Target, a DUF2442 domain-containing protein from Variovorax: MDEKICFIYSRDRKHRLAIFRRASGAFGSVEEYHFTNDEAGLEGWASFAPRTSYYADLDVAKRESIFDVSWPVGDEGFVSAADLS

Starting binder, a nanobody (VHH): QVQLVESGGGLVRTGGSLRLSCAASGSVDSLSLFKWYRQAPGLQREWIATIASPDRIKYASSVEGRFTGSRENEETVYLYLNNLEPEDTAVYYCEVILVETGRFYWGQGTQVTVSS

Predicted starting complex, target first:
């Protein structure tokens, strides 16, 4: 349903902020953390935060997301979800 | 293309105060955000403050109440460091984020040293 559009990563790559587009066409963001489970051979990104943010404009979503993060951001800036494929 | 220059660092005694400046040149506008970080030797860079506008500033809990940020205009922000402790010794960095382009720029840093 929601589609991730782009990410900002922390310098240590343990955190990222995902900006996603809702089915309504509005945008939201959610902070995610990287996890690994070596015994199960799993890794990925997860969040406990509810997806409550709602923005009409992608640039607003980006600005509010950058304002909210408290960790040092990585050098690559926003990374498009399409470029990760 | 934005260049950032931090200044105002120096040697100060415990309990002293400093004002750090960050001046941007190039294409910076009112939508750009500035952030302050610091890095002590052997530690990771620590976020201190985010300055979006004169009325919209957020601080790390470790410095809230002692440090005050301000934005003089679209190109210049300050960080007032009060009641400094030796643990505040670090290189202080300014970052500007251009939301429209997605580009991030860092300054060279300014050294703050707090003696006992």
């Amino acid at each position: 349903m929601d589609e991730k559009i782009c990410f900002i990563y922390s310098r240590d790559r343990k955190h990222r902020l995902a900006i996603f587009r809702r089915a309504s066409g509005a945008f939201g963001s959610v902070e995610e953390y990287h996890f690994t489970n070596d015994e199960a051979g799993l890794e990925g990104w997860a969040s406990f935060a509810p997806r409550t943010s709602y923005y009409a404009d992608l640039d607003v979503a980006k600005r509010e997301s950058i304002f909210d993060v408290s960790w040092p951001v990585g050098d690559e800036g926003f990374v498009s979800a399409a470029d990760l494929s | 293309q934005v260049q950032l220059v931090e200044s105002g660092g120096g040697l100060v005694r415990t309990g002293g105060s400093l004002r750090l400046s960050c001046a941007a040149s190039g294409s910076v506008d009112s939508l750009s955000l500035f952030k302050w970080y610091r890095q002590a030797p052997g530690l990771q860079r620590e976020w201190i403050a985010t300055i979006a506008s004169p009325d919209r500033i957020k601080y790390a809990s470790s410095v809230e109440g002692r440090f005050t940020g301000s934005r003089e205009n679209e190109e210049t922000v300050y960080l007032y460091l009060n009641n400094l402790e030796p643990e505040d010794t670090a290189v202080y960095y300014c970052e500007v984020i251009l939301v429209e382009t997605g580009r991030f720029y860092w300054g060279q840093g300014t050294q703050v040293t707090v003696s006992s």

The site combines a helical stretch of the target, including K62, R63, E64, I66, F67 and D68, with the loop that follows through F78. Nearby are target I8, on a strand, and R11. At the start, the binder's CDR1 and CDR2 lie against the helix, its framework meets target S70 and P72, and CDR3 reaches both helix and loop. Residues are numbered sequentially along each chain, without an antibody numbering scheme.

All structures and binding effects here are computed, and none is an experimental finding. Each candidate adds mutations to the baseline, the best design so far, and is compared with it.

## Candidate 1: L33G and V99S

For binding to the target, L33G with V99S is predicted to be harmful. In the baseline, binder L33 in CDR1 packs against target R63 and F67, and V99 in CDR3 also rests on R63. Glycine and serine remove hydrophobic surface from both, and the variant cannot be placed reliably. Lost packing is a likely cause, though the two mutations cannot be separated. The baseline stays.

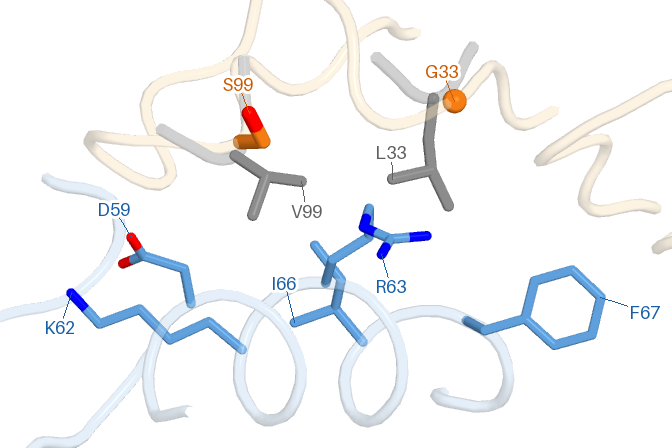
L33G and V99S near target D59, K62, R63, I66 and F67, with old side chains gray, new ones orange and target residues blue. Only one of the repeated predictions is pictured each time, with dashes for its possible hydrogen bonds; the text follows the consensus of the predictions, so the two can differ.

## Candidate 2: S53D

S53D: a better binder, by prediction. Binder S53 in CDR2 has no consistent contact with the target, whereas aspartate forms a salt bridge with target R63. The negative charge plausibly suits an arginine that also has the binder's positive R56 nearby. Elsewhere, binder L31 gains packing on target R63, V99 on D59, and F104 on F78. S53D enters the baseline.

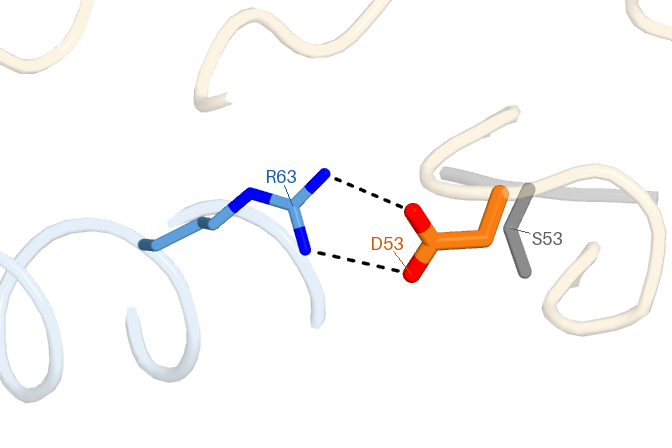
S53D beside target R63.

## Candidate 3: R56N and I57W

The R56N, I57W variant is modelled to engage the target less strongly than the baseline does. Binder R56 in CDR2 sits close to the like charge of target R63, but it also forms a salt bridge with E64 and packs on F67. Its neighbor I57 only grazes F67. No dependable pose emerges for the variant. Short, neutral asparagine cannot keep the salt bridge, which may outweigh any relief from repulsion, but the bulky tryptophan could also contribute. Neither is kept.

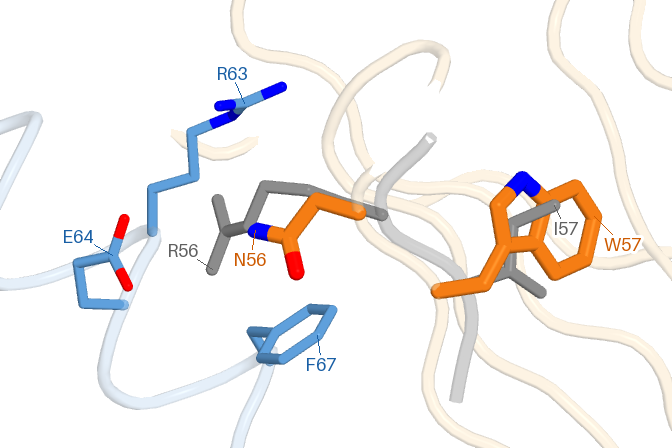
R56N and I57W with target R63, E64 and F67.

## Candidate 4: S32Y and E95F

With S32Y and E95F, the binder is predicted to bind far more weakly than the baseline. Binder S32 in CDR1 makes only marginal contact with target R63, as does E95 in CDR3 with V73. Both become large aromatics, and the binding geometry becomes uncertain. Crowding or loss of the glutamate's charge could be responsible, but the light original contacts do not settle it. Both are dropped.

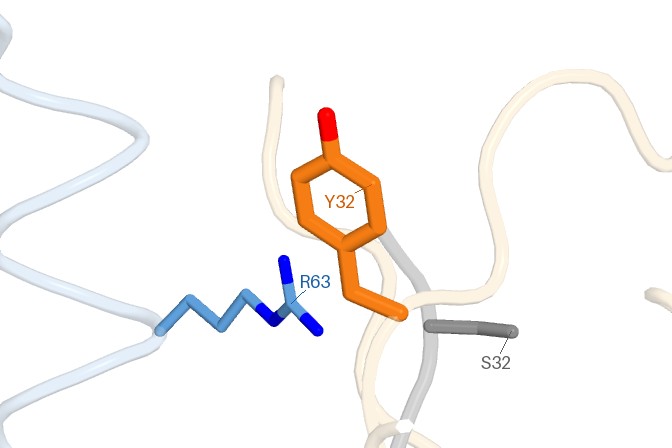
S32Y near target R63.

## Candidate 5: L31I

L31I is computed to be harmful to binding. Binder L31 in CDR1 packs on target D59 and R63 and hydrogen-bonds to R63 through its backbone. Isoleucine keeps the hydrogen bond but loses the packing, probably because it branches closer to the backbone and presents a different shape. Binder W106 gains contact with target R11, while F104 loses F78. Leucine stays.

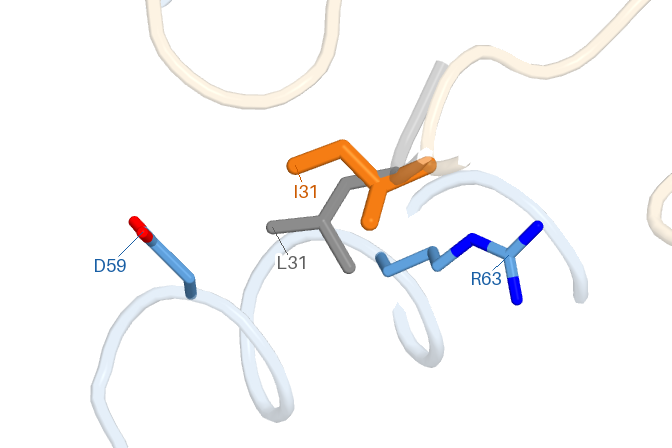
L31I with target D59 and R63.

## Candidate 6: S30T

S30T: essentially no change in predicted binding. At this CDR1 position, serine and threonine both just brush target R63, so the added methyl group seems to have little to pack against. A new contact between binder W47 and target W71 brings no clear advantage. The baseline is unchanged.

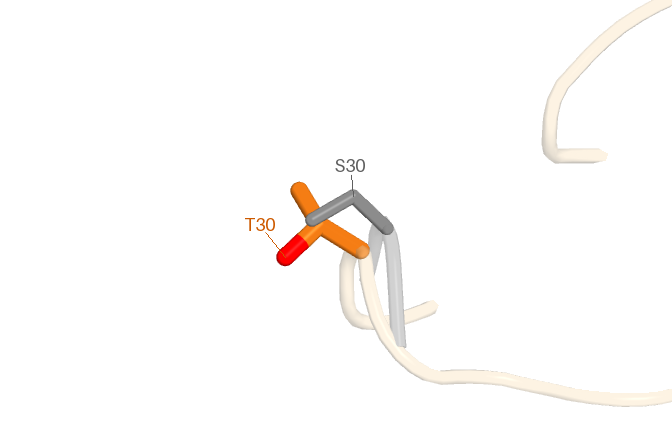
S30T, with no target residue close enough to be drawn.

## Candidate 7: L33Y

The L33Y variant is expected to engage the target far less strongly than the baseline does. Binder L33 now packs among target R63, I66 and F67, and with tyrosine the model finds no convincing arrangement. A rigid ring tipped with a hydroxyl may not fit the largely nonpolar space that leucine fills. The mutation is set aside.

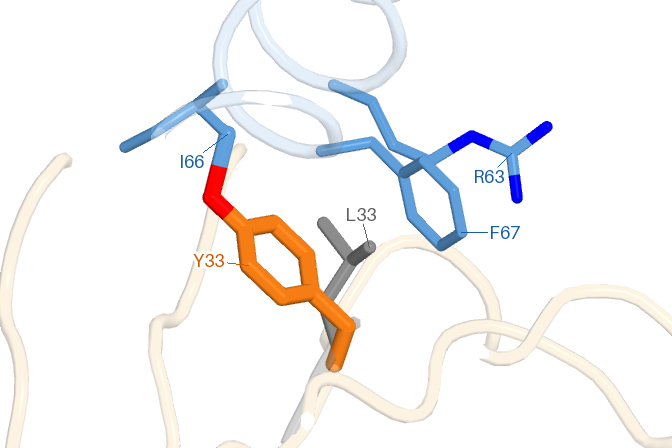
L33Y among target R63, I66 and F67.

## Candidate 8: S30D and S32R

S30D with S32R gives a binder predicted to bind much more weakly than the baseline. Both CDR1 serines lie at the fringe of target R63, and the variant has no reliable pose. Arginine at 32 could repel R63 or crowd the binder's loop, but its effect cannot be told apart from that of the aspartate. The serines remain.

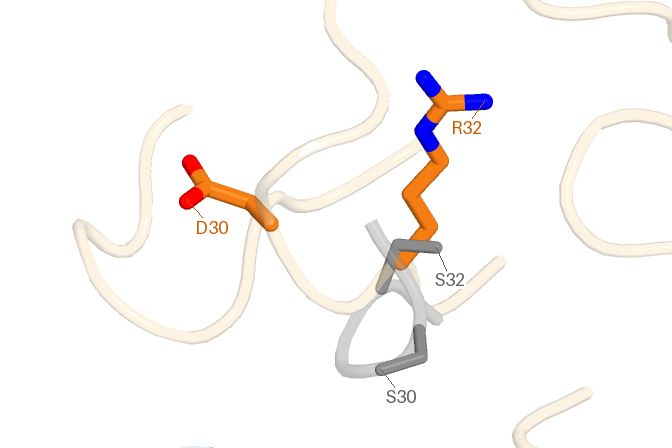
S30D and S32R laid onto the earlier design's pose, with no target residue close enough to be drawn.

## Candidate 9: S32D and I97Y

For predicted binding, S32D with I97Y is about neutral. Aspartate at binder position 32 only skims target R63, as serine does, and forms no salt bridge. In CDR3, tyrosine keeps the packing of I97 on target I66 and extends to F78, while binder W106 gains D75. Against this, binder L31 loses its packing on target R63, A52 its backbone hydrogen bond to R63, and V99 its packing on K62. The gains and losses may cancel, and neither mutation is carried forward.

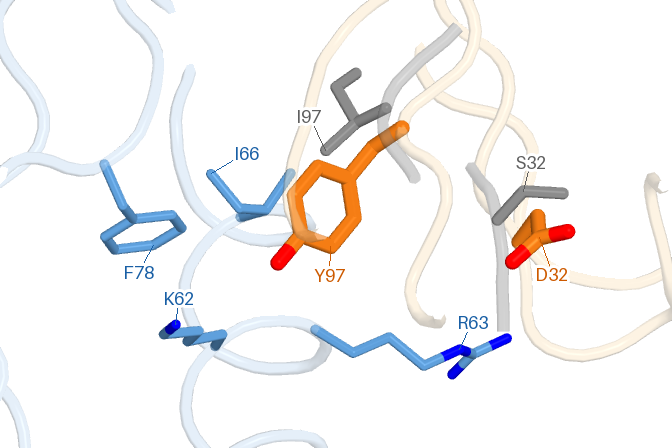
I97Y and S32D with target K62, R63, I66 and F78.

## Candidate 10: I57F

I57F: no appreciable change in modelled binding. Phenylalanine at this CDR2 position is as peripheral to target F67 as isoleucine is. The ring finds no stacking partner, which suggests that this side chain contributes little directly to the interface. The baseline holds.

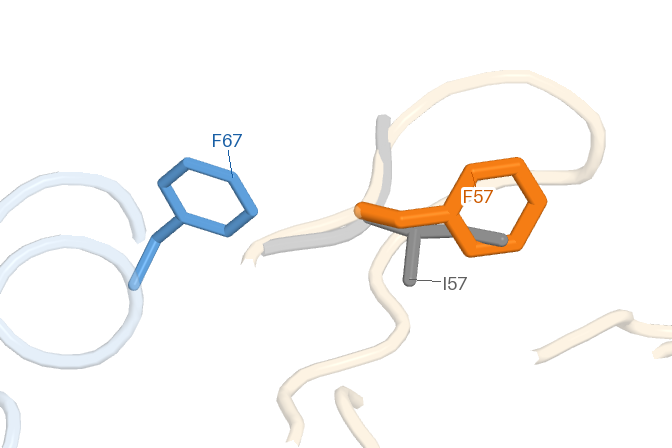
I57F near target F67.

## Candidate 11: S30R and L33A

The S30R, L33A variant is predicted to engage the target far less strongly than the baseline does. Alanine removes most of the side chain that binder L33 lays against target R63, I66 and F67, while arginine adds positive charge where S30 lightly meets R63. The complex cannot be modelled with confidence. Lost packing would agree with the earlier L33G pair, though repulsion may also matter. Both mutations are discarded.

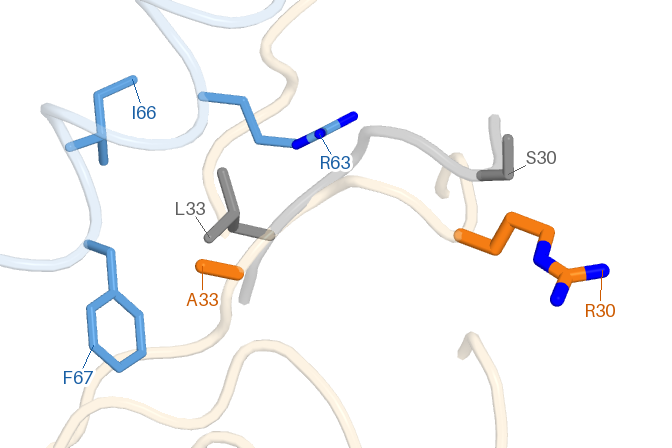
L33A and S30R with target R63, I66 and F67.

## Candidate 12: L33F

With L33F, the binder is expected to bind more weakly than the baseline. Leucine's packing on target R63, I66 and F67 again gives way to an unresolved pose. Phenylalanine lacks tyrosine's hydroxyl and is less damaging, yet still falls short, so hydrophobicity alone appears insufficient. All the variants at binder position 33 are consistent with a need for leucine's size and shape, and L33 stays.

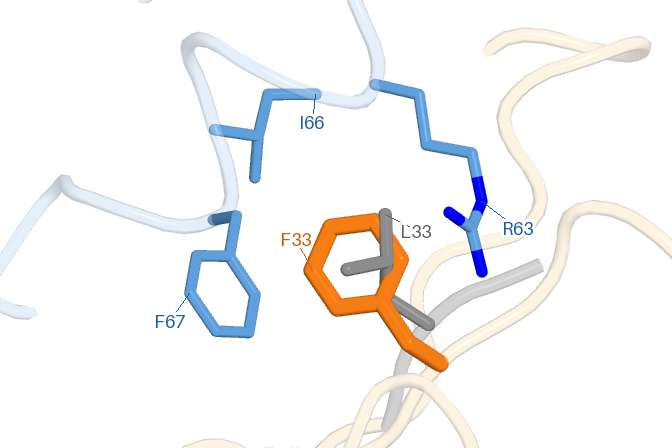
L33F among target R63, I66 and F67.

## Candidate 13: T50V and I57A

T50V with I57A is predicted to be beneficial for binding. In CDR2, valine packs on target F67 as threonine does, but replaces a hydroxyl with a methyl group, which should suit an aromatic face. Alanine at 57, like isoleucine, hardly meets F67.

Elsewhere, binder S30 and E100 gain backbone hydrogen bonds to target R63 and K62 respectively, and binder T101 pairs backbone to backbone with F78. Binder R45 is no longer near the like charge of target R11, while K35 loses packing on I66 and F104 on I8. Neither mutation can be credited alone, and both enter the baseline.

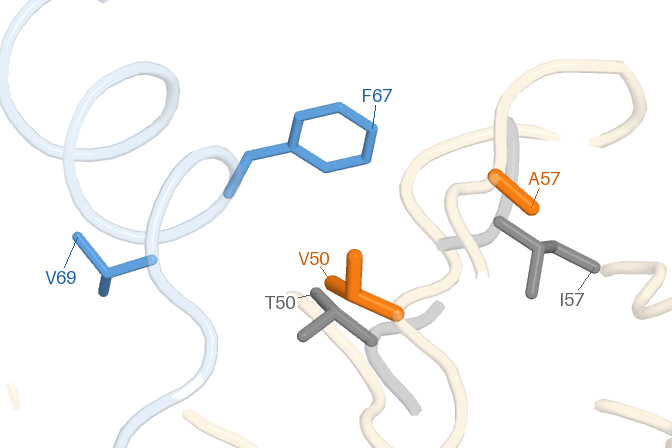
T50V and I57A with target F67 and V69.

## Candidate 14: E95R

E95R: a far worse binder, according to the prediction. In this baseline, binder E95 forms a salt bridge with target R11. Arginine instead pairs with target D75 and hydrogen-bonds to the backbone of V73 and G74. Binder W106 gains a hydrogen bond to D75, and F104 shifts its packing from D75 to G77, but the backbone bonds of binder E100 and T101 to target K62 and F78 disappear.

The new polar contacts may come at the cost of how CDR3 sits. Together with the pair containing E95F, this suggests that the position favors an acid over a bulky replacement. E95 is retained.

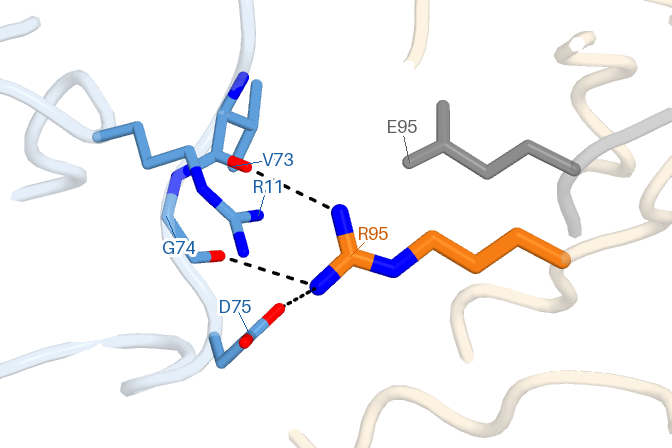
E95R with target R11, V73, G74 and D75.

## Candidate 15: S30L and G102D

The S30L, G102D variant is computed to engage the target much less strongly than the baseline does. Leucine at binder position 30 loses the backbone hydrogen bond to target R63 and makes no lasting contact. Binder G102 in CDR3 lightly touches target I8, V73, G74, G77 and F78, whereas aspartate forms a salt bridge with K62 and packs on F78.

Binder K35 regains packing on target I66, and F104 trades D75 for I8 and G77. Once more, the backbone bonds from binder E100 and T101 are lost. CDR3 may need glycine's flexibility, although S30L could share the cost. Neither is adopted.

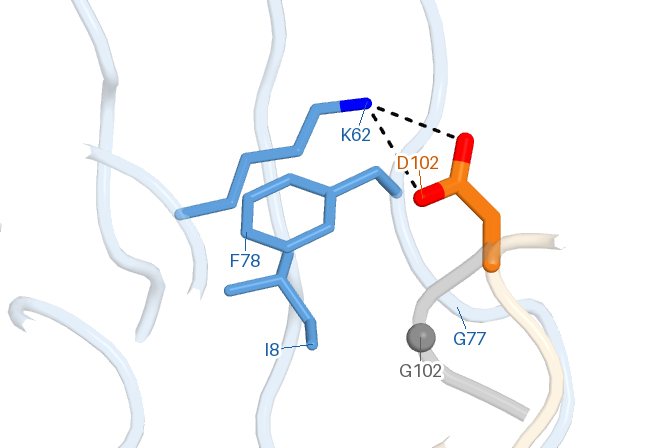
G102D with target I8, K62, G77 and F78.

## Candidate 16: F104A

With F104A, the binder is predicted to bind far more strongly than the baseline. Binder F104 in CDR3 packs on target R11, V73, G74 and D75, while alanine keeps only a faint contact with V73. Around it, binder K35 recovers packing on target I66, E95 hydrogen-bonds to the backbone of V73, and W106 packs on P72. The ring may have been a poor match for this partly charged surface, holding neighboring residues away from the target. F104A joins the baseline.

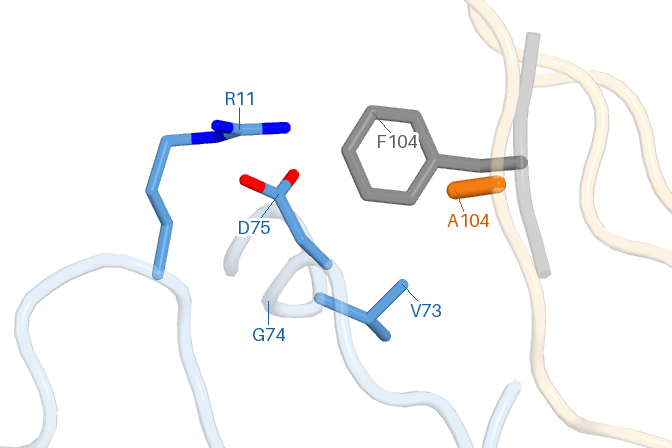
F104A with target R11, V73, G74 and D75.

## The resulting design

The best design overall carries T50V, S53D, I57A and F104A. It is predicted to bind far better than the starting nanobody, and its interface is modelled with confidence.

Final sequence: QVQLVESGGGLVRTGGSLRLSCAASGSVDSLSLFKWYRQAPGLQREWIAVIADPDRAKYASSVEGRFTGSRENEETVYLYLNNLEPEDTAVYYCEVILVETGRAYWGQGTQVTVSS

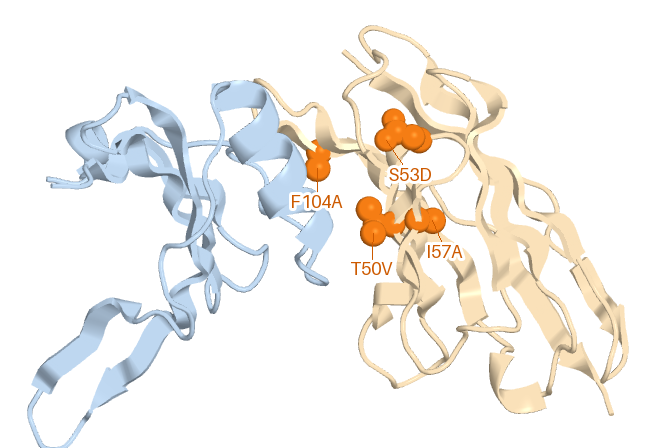
The whole final complex, with the target pale blue, the binder pale orange and side chains that differ from the start as orange spheres.

## What this target wants

The predictions favor an interface centered on target R63, I66 and F67. These are best met by leucines at binder positions 31 and 33, with compact nonpolar residues around them: V50, A52, I97 and V99. Charge is favored where it has a partner, with binder D53 facing target R63 and binder R56 facing E64. Binder K35 and K58 add hydrogen bonds to the target backbone, and framework Y37, W47 and W106 cover target S70 to P72.

Along the target loop, the predictions favor a small side chain at binder position 104, glutamate at 95, and a CDR3 that keeps its backbone bonds to target K62 and F78. Position 57 accepts varied sizes, while keeping S30, S32 and G102 is the cautious choice, since evidence against replacing them comes from paired mutations.

The changes to avoid are aromatics at binder position 33, isoleucine at 31, arginine at 95 and, with less certainty, shrinking L33 or R56. A new salt bridge or extra packing is no guarantee of stronger predicted binding when the surrounding loop loses its own contacts.